Shaping a minibinder for an iron-molybdenum cofactor biosynthesis protein

How does a binder grip a helical surface where glycines and alanines, which offer little to hold, lie among larger hydrophobic and charged side chains? That is the problem posed by this site on the dinitrogenase iron-molybdenum cofactor biosynthesis protein from Myxococcia.

The target sequence, possibly a single domain: MSGRLALPVRDGEGLQARLDAHFGRAPAFVVVDPDGTEPPRRLVNDGAQAEHGAGIGAAALLLRHGVTAVAAERFGPKAEQALRAGGVALFLAPGGLTVAEVLERFRAGTLARHERKVY

The starting minibinder, 72 residues long: NEKKKKAEELIKEARRTFEEIKRKGSPGLEQAAEIYRTFMEVIRKLIKKGDYDVAEDILKELIAYLKEVLRQ

Co-folded model of the target and the binder:
């Protein structure tokens, strides 16, 4: 399997973790293989508190772990740009959902795609 | 090709800033190295495809981040 889905999380573990509202400043990410049986992985976001570059730091972390899709309630413009430049597909998911709930919607194809803004 | 030349100038600036971080042993070097290597590879691919505007935007963000690390 070549694709992995990442979700920014605030509380809980594995599939029961709850989404954090903000991608780049979440304390951790849960990375799942939507087509496989591998257990979810938790990645600590060491750069969540950085004054600058939190978004690019989060993006770099995910790219190094083979992430190809992210679902979050909100993306900062710098994080969005960095993820798209790395080839990552972006999806919108309501805050407060668990990883399990978002993953179910992702597998069903019912998550809205977060499209690039045009100025 | 002015856009390509601008991107190449920014690549040199990013490299110089990262080398200085290494020379000083700045706090956060391990994370900076990860971010630097990751995004320099992304930038290389963007330039190969001719996506110079996107490469410039990412380079500016990378440089700003590296300069913040250097100031610590």
């Amino acid at each position: 399997m070549s694709g992995r889905l990442a979700l920014p999380v605030r509380d809980g573990e594995g599939l029961q973790a709850r989404l954090d509202a903000h991608f780049g400043r979440a304390p951790a990410f849960v990375v799942v293989d939507p087509d496989g049986t591998e257990p979810p992985r938790r990645l600590v976001n060491d750069g969540a508190q950085a004054e600058h570059g939190a978004g690019i730091g989060a993006a770099a972390l995910l790219l190094r772990h083979g992430v190809t899709a992210v679902a979050a309630e909100r993306f900062g413009p710098k994080a969005e740009q960095a993820l798209r430049a790395g080839g990552v597909a972006l999806f919108l998911a309501p805050g407060g959902l668990t990883v399990a709930e978002v993953l179910e919607r992702f597998r069903a194809g019912t998550l809205a795609r977060h499209e690039r803004k045009v100025y | 090709n002015e856009k390509k030349k601008k991107a190449e100038e920014l690549i040199k600036e990013a490299r110089r800033t990262f080398e200085e971080i290494k020379r000083k042993g700045s706090p956060g070097l391990e994370q900076a190295a990860e971010i630097y290597r990751t995004f320099m590879e992304v930038i290389r691919k963007l330039i190969k495809k001719g996506d110079y505007d996107v490469a410039e935007d990412i380079l500016k963000e990378l440089i700003a981040y590296l300069k913040e690390v250097l100031r610590q």

All structures and binding effects here are computed and would need to be confirmed by experiment. Each mutant is made from the parent sequence, meaning the best design so far, and compared with it. Mutations always refer to the binder, which faces the target with helices 2 and 3.

What happens when F39Y adds a hydroxyl to a ring in helix 2?

Prediction: The mutant is inferior by the score, and the parent sequence stays. Binder F39 lies against target I56, A59, A60, L63 and A82. These nonpolar side chains offer a hydroxyl no partner, which may explain the result, although the mutant cannot be placed reliably on the target.

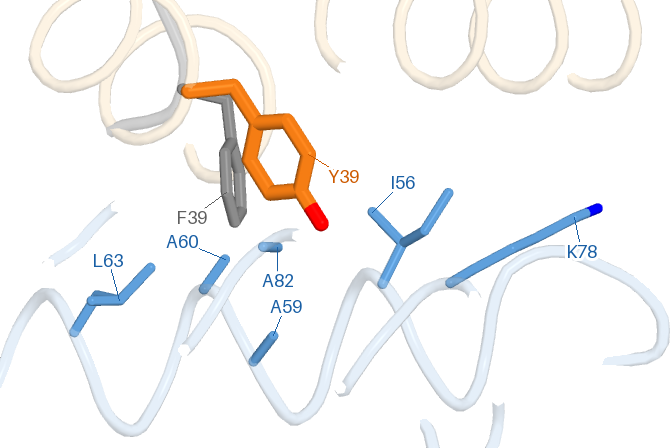
F39Y is shown with the old side chain in gray, the new one in orange, and target I56, A59, A60, L63, K78 and A82 in blue. These views use one predicted model apiece and draw its polar contacts as dashes; the text counts only contacts that most of the models share.

How does I35V/E61V fare, with a new valine in each contacting helix?

Prediction: It is far superior by the score and becomes the parent sequence. Binder V35 keeps target A60 and exchanges G57 for I56. Binder V61 still meets target K78, without the glutamate's salt bridge. Elsewhere, binder Y65 gains target G53 and I56, binder V54 gains target A85, and binder D57 and I58 let go of target Q81. The helices seem to settle into a more hydrophobic fit, though neither mutation can be credited alone.

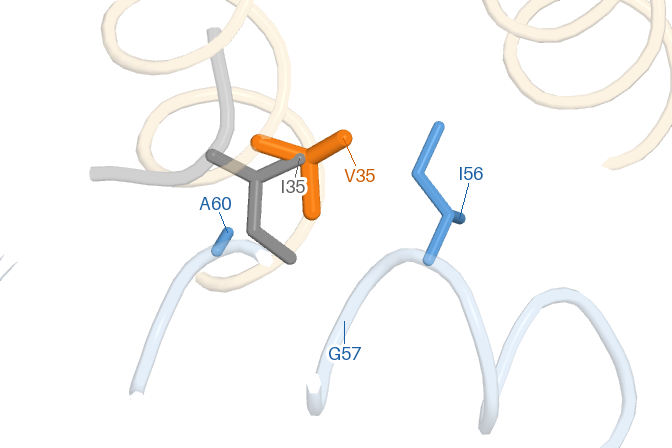
I35V is shown beside target I56, G57 and A60.

What of F39I/V61E, which replaces the ring with a branched chain and restores the glutamate?

Prediction: By the score, this pair is inferior. Binder I39 retains target I56 and A60 but no longer reaches A59, L63 or A82. Binder E61 hydrogen bonds to the backbone of target G53, while binder E34 loses its salt bridge to target R64. The new hydrogen bond apparently does not make up for the losses.

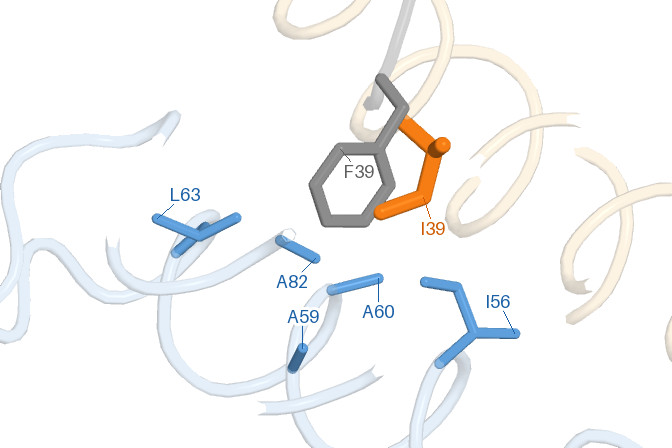
F39I is shown among target I56, A59, A60, L63 and A82.

Where does E34D/L46F stand, shortening an acid and enlarging a hydrophobic residue in helix 2?

Prediction: The mutant is far inferior by the score. In the parent sequence, E34 forms a salt bridge with target R64, and L46 only grazes target A85. The shorter acid may reach poorly or the ring may intrude, but there is no dependable model of the complex to decide.

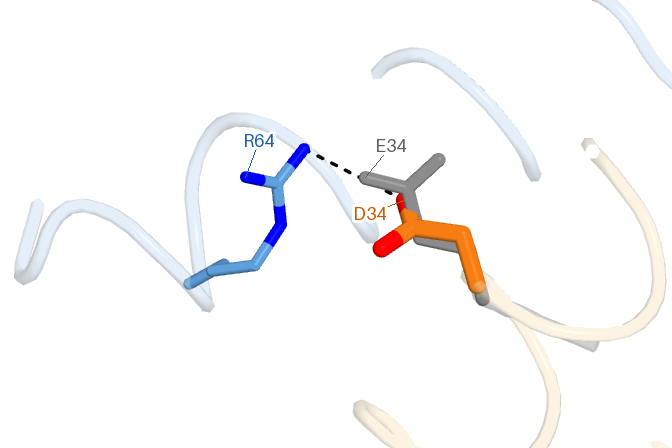
E34D is shown next to target R64.

What does F39L do on its own?

Prediction: It makes the design far inferior by the score. Binder L39 holds only target I56, giving up A59, A60, L63 and A82. Hydrophobic character alone thus seems insufficient, and the broad, flat ring is probably what spans this patch.

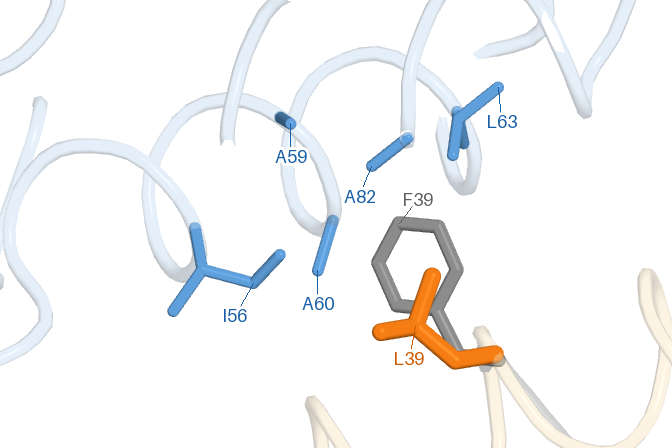
F39L is shown against target I56, A59, A60, L63 and A82.

How does E34Q/V54F compare, removing a charge from helix 2 and adding a ring to helix 3?

Prediction: The score puts it inferior to the parent sequence. Binder Q34 keeps a hydrogen bond to target R64 in place of the salt bridge, and binder F54 touches target R84 as well as A85. Either mutation could be responsible, and the added contact brings no net gain.

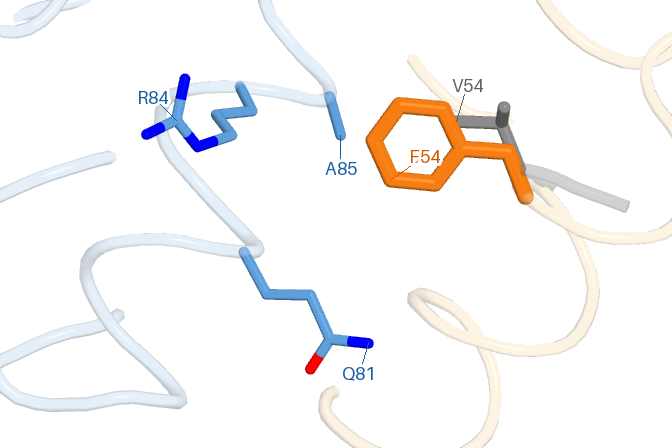
V54F is shown near target Q81, R84 and A85.

What follows when F39L/Y65I turns two aromatic residues aliphatic?

Prediction: The result is far inferior by the score. Binder F39 had covered the patch around target A59, and binder Y65, in helix 3, had rested on target G53 and I56. The mutant's placement is uncertain. Since F39L alone is already very costly, this says little about Y65I.

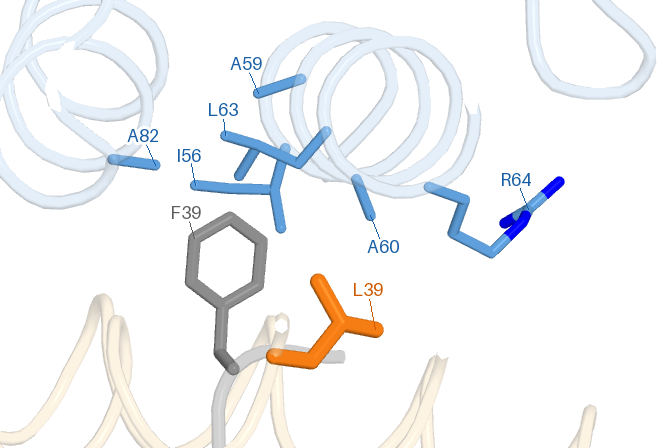
F39L is shown with target I56, A59, A60, L63, R64 and A82.

What is the effect of V42P within helix 2?

Prediction: This mutant is far inferior by the score. Binder V42 normally sits against target A85 and G86, and no convincing complex emerges with proline. Lacking the backbone hydrogen that a helix uses for bonding, proline plausibly distorts the segment that also carries binder F39.

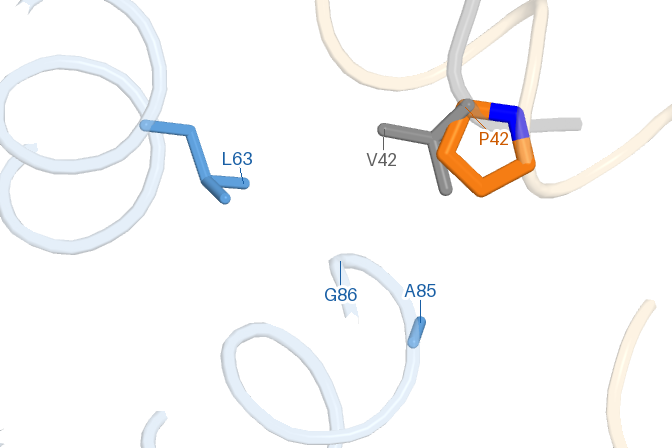
V42P is shown beside target L63, A85 and G86.

And V42N/V61I, with an amide in helix 2 and a longer branch in helix 3?

Prediction: By the score it is far inferior. Binder V42 and V61 had met target A85 and G86, and K78, respectively, but their replacements cannot be located with confidence. Burying a polar amide against alanine is a possible cost, as is crowding by isoleucine.

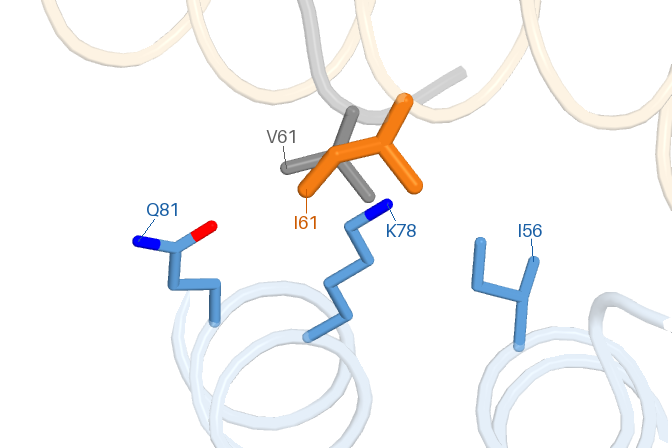
V61I is shown near target I56, K78 and Q81.

What if Q31N/E34D shortens two side chains in helix 2 by one carbon each?

Prediction: The shortened design is far inferior by the score. Binder Q31 only brushes target G47, G53 and G57, whereas binder E34 pairs with target R64. No trustworthy arrangement is found for the mutant. Both mutants containing E34D fare badly, which casts suspicion on aspartate without isolating it.

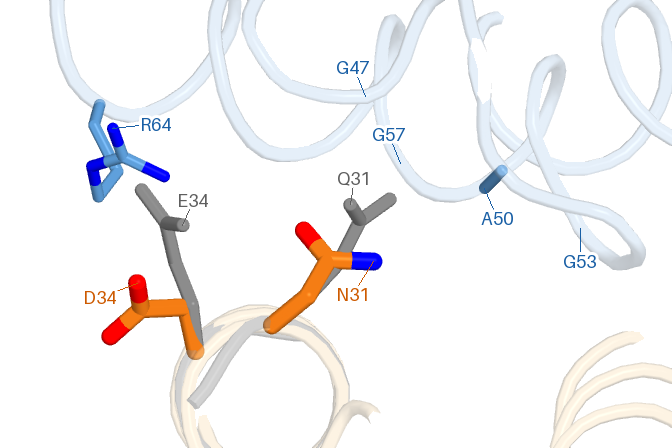
Q31N/E34D is overlaid on the earlier design's pose, with target G47, A50, G53, G57 and R64.

How does V42I/Y65F perform, adding a carbon at one position and removing a hydroxyl at the other?

Prediction: It proves far inferior by the score. Binder V42 faces target A85 and G86, where space may be tight, and binder Y65 faces target G53 and I56. The mutant has no reliable placement, and the earlier contacts do not explain so large a loss.

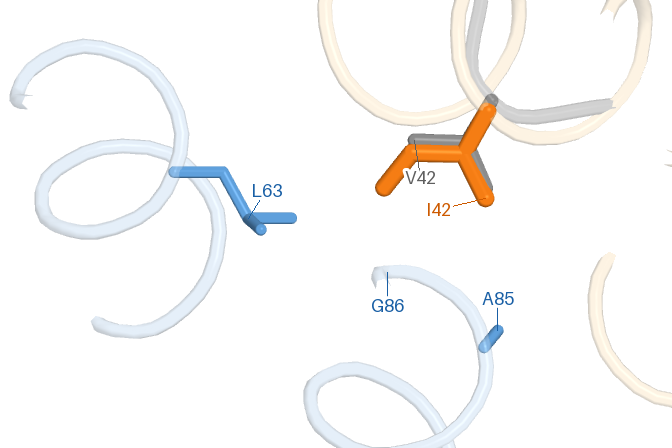
V42I is overlaid on the earlier design's pose, with target L63, A85 and G86.

What comes of E34M, which trades an acid for a flexible nonpolar chain?

Prediction: Methionine is superior by the score, and E34M joins I35V/E61V in the parent sequence. Binder M34 gives up the salt bridge but still lies along target R64, and now also reaches target A60 and L61. Covering this nonpolar surface appears to be worth more than the charge pair, for which water competes.

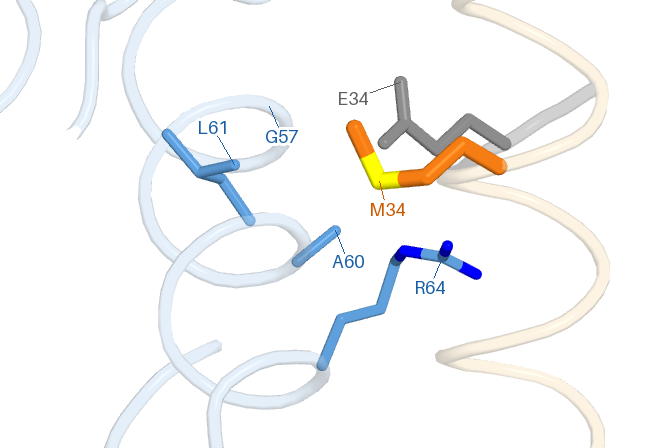
E34M is shown among target G57, A60, L61 and R64.

How does helix 2 respond to Q31W/T38V, which introduces a large ring and swaps a hydroxyl for a methyl?

Prediction: The pair is superior by the score, and both mutations are carried forward. Where binder Q31 skimmed target G47 and G57, W31 rests on them and on target D46 and L61. Binder V38 keeps the threonine's contacts with target A60 and L63, and binder D57 gains a backbone hydrogen bond with target Q81. Glycines leave room for a flat ring, and valine suits nonpolar neighbours, so either mutation or both may contribute.

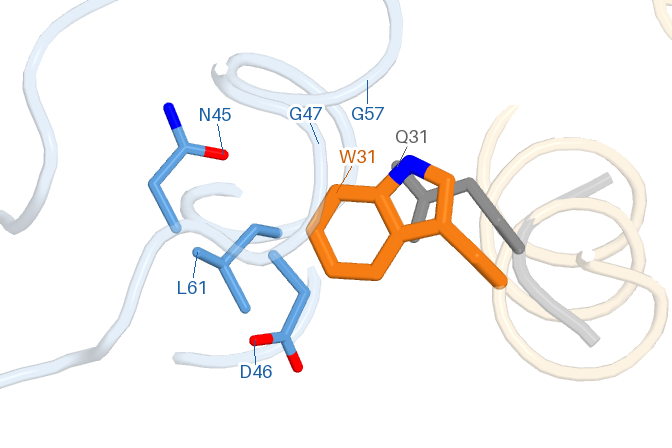
Q31W is shown with target N45, D46, G47, G57 and L61.

What does I58L/V61E do to the design, moving a branch and restoring an acid in helix 3?

Prediction: It leaves the mutant inferior by the score. Binder L58 keeps target A82 but loses A85. Binder E61 keeps target K78, without a salt bridge, but loses target I56, which V61 reaches in this parent sequence. Binder V35 and L62 also part from target I56, and the hydrogen bond with target Q81 disappears, suggesting a generally looser fit.

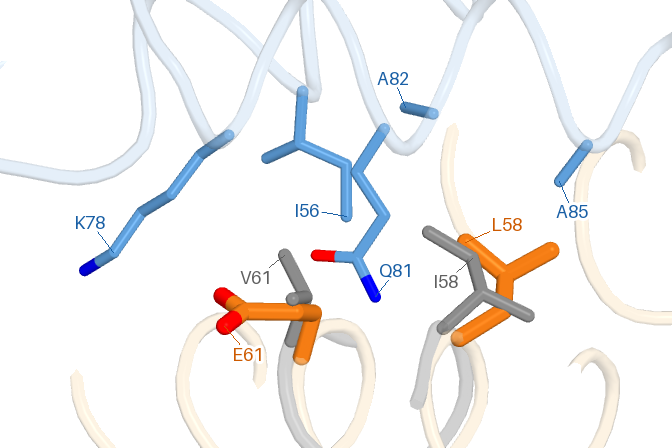
I58L/V61E is shown beside target I56, K78, Q81, A82 and A85.

What about L46E/V54P, with an acid in helix 2 and a proline in helix 3?

Prediction: The score marks it as far inferior. Binder E46, like the leucine before it, hardly meets target A85, while binder P54 loses the valine's steady contact with that alanine. Proline may also disturb helix 3, although a cost from the new charge cannot be excluded.

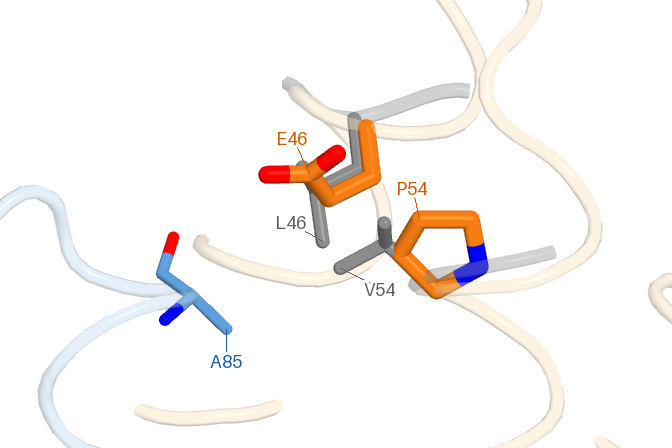
L46E/V54P is shown around target A85.

Where does M34F/Q72R land, placing a ring in helix 2 and a positive charge on the binder's tail?

Prediction: It is far inferior by the score. Binder F34 touches target A60, L61 and R64 just as methionine does, and the tail merely shifts a faint contact from target E51 to H52. However, binder W31 loses target L61, binder V61 loses target I56, and the hydrogen bond with target Q81 goes. The rigid ring may displace its neighbours, but Q72R could share the blame.

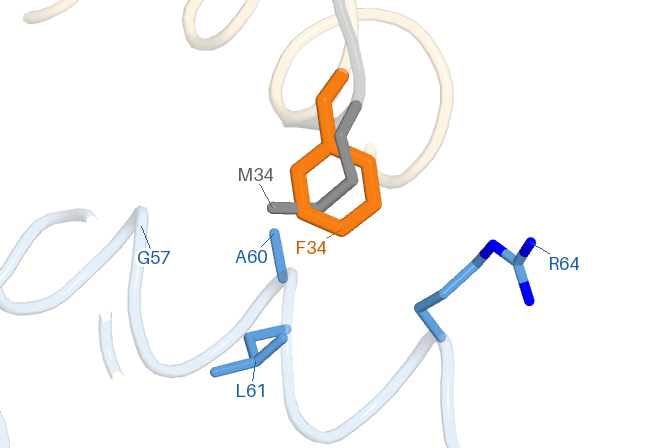
M34F is shown against target G57, A60, L61 and R64.

What results from V38F/Y65Q, which adds a ring to helix 2 and removes one from helix 3?

Prediction: By the score, the mutant is far inferior. Binder V38 had fitted against target A60 and L63, and binder Y65 against target G53 and I56. Crowding at the first position and lost aromatic cover at the second are both plausible, but the modelled complex is too uncertain to tell.

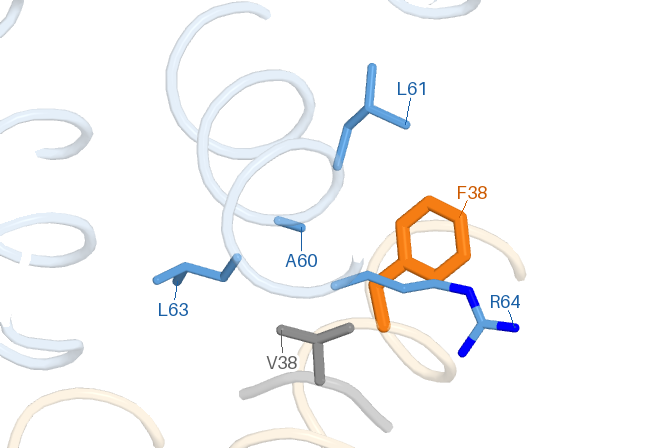
V38F is shown near target A60, L61, L63 and R64.

The best design overall carries Q31W/E34M/I35V/T38V/E61V. It is far superior to the start by the score, and its interface is predicted with confidence.

Its sequence: NEKKKKAEELIKEARRTFEEIKRKGSPGLEWAAMVYRVFMEVIRKLIKKGDYDVAEDILKVLIAYLKEVLRQ

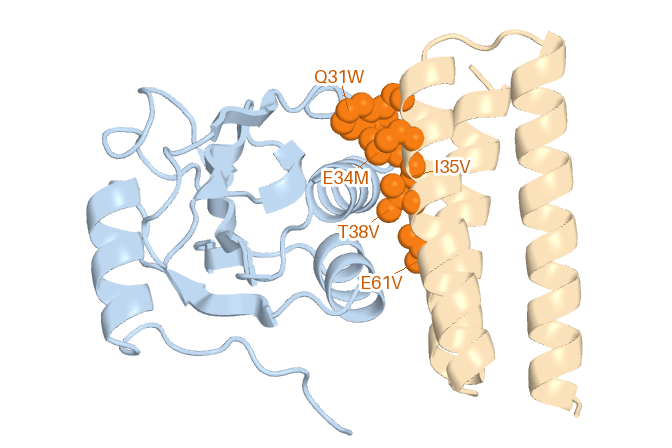
The final complex is shown with the target in pale blue, the binder in pale orange, and side chains that differ from the start as orange spheres.

For this target, the predictions favor a continuous, closely fitted hydrophobic face. The clearest preference is for phenylalanine at binder position 39, spanning target I56, A59, A60, L63 and A82. Flexible methionine at binder position 34, covering target A60, L61 and R64, is also supported by a single mutation.

The remaining preferences rest mostly on paired mutations and modelled contacts. On the binder, they point to tryptophan at 31 over the target's glycines, compact valines at 35, 38, 42, 54 and 61, isoleucine at 58 against target A82 and A85, and tyrosine at 65 over target G53 and I56. Binder L62 adds cover on target I56, while binder D57 and E68 meet target Q81 and H52, respectively.

The predictions disfavor a hydroxyl or an aliphatic replacement at binder position 39, and proline in the contacting helices. More tentatively, they discourage aspartate or phenylalanine at 34, glutamate at 61, asparagine at 42, and extra bulk where the binder's valines meet the target's alanines. The salt bridges to target R64 and K78 appear dispensable when well-fitting nonpolar contacts take their place.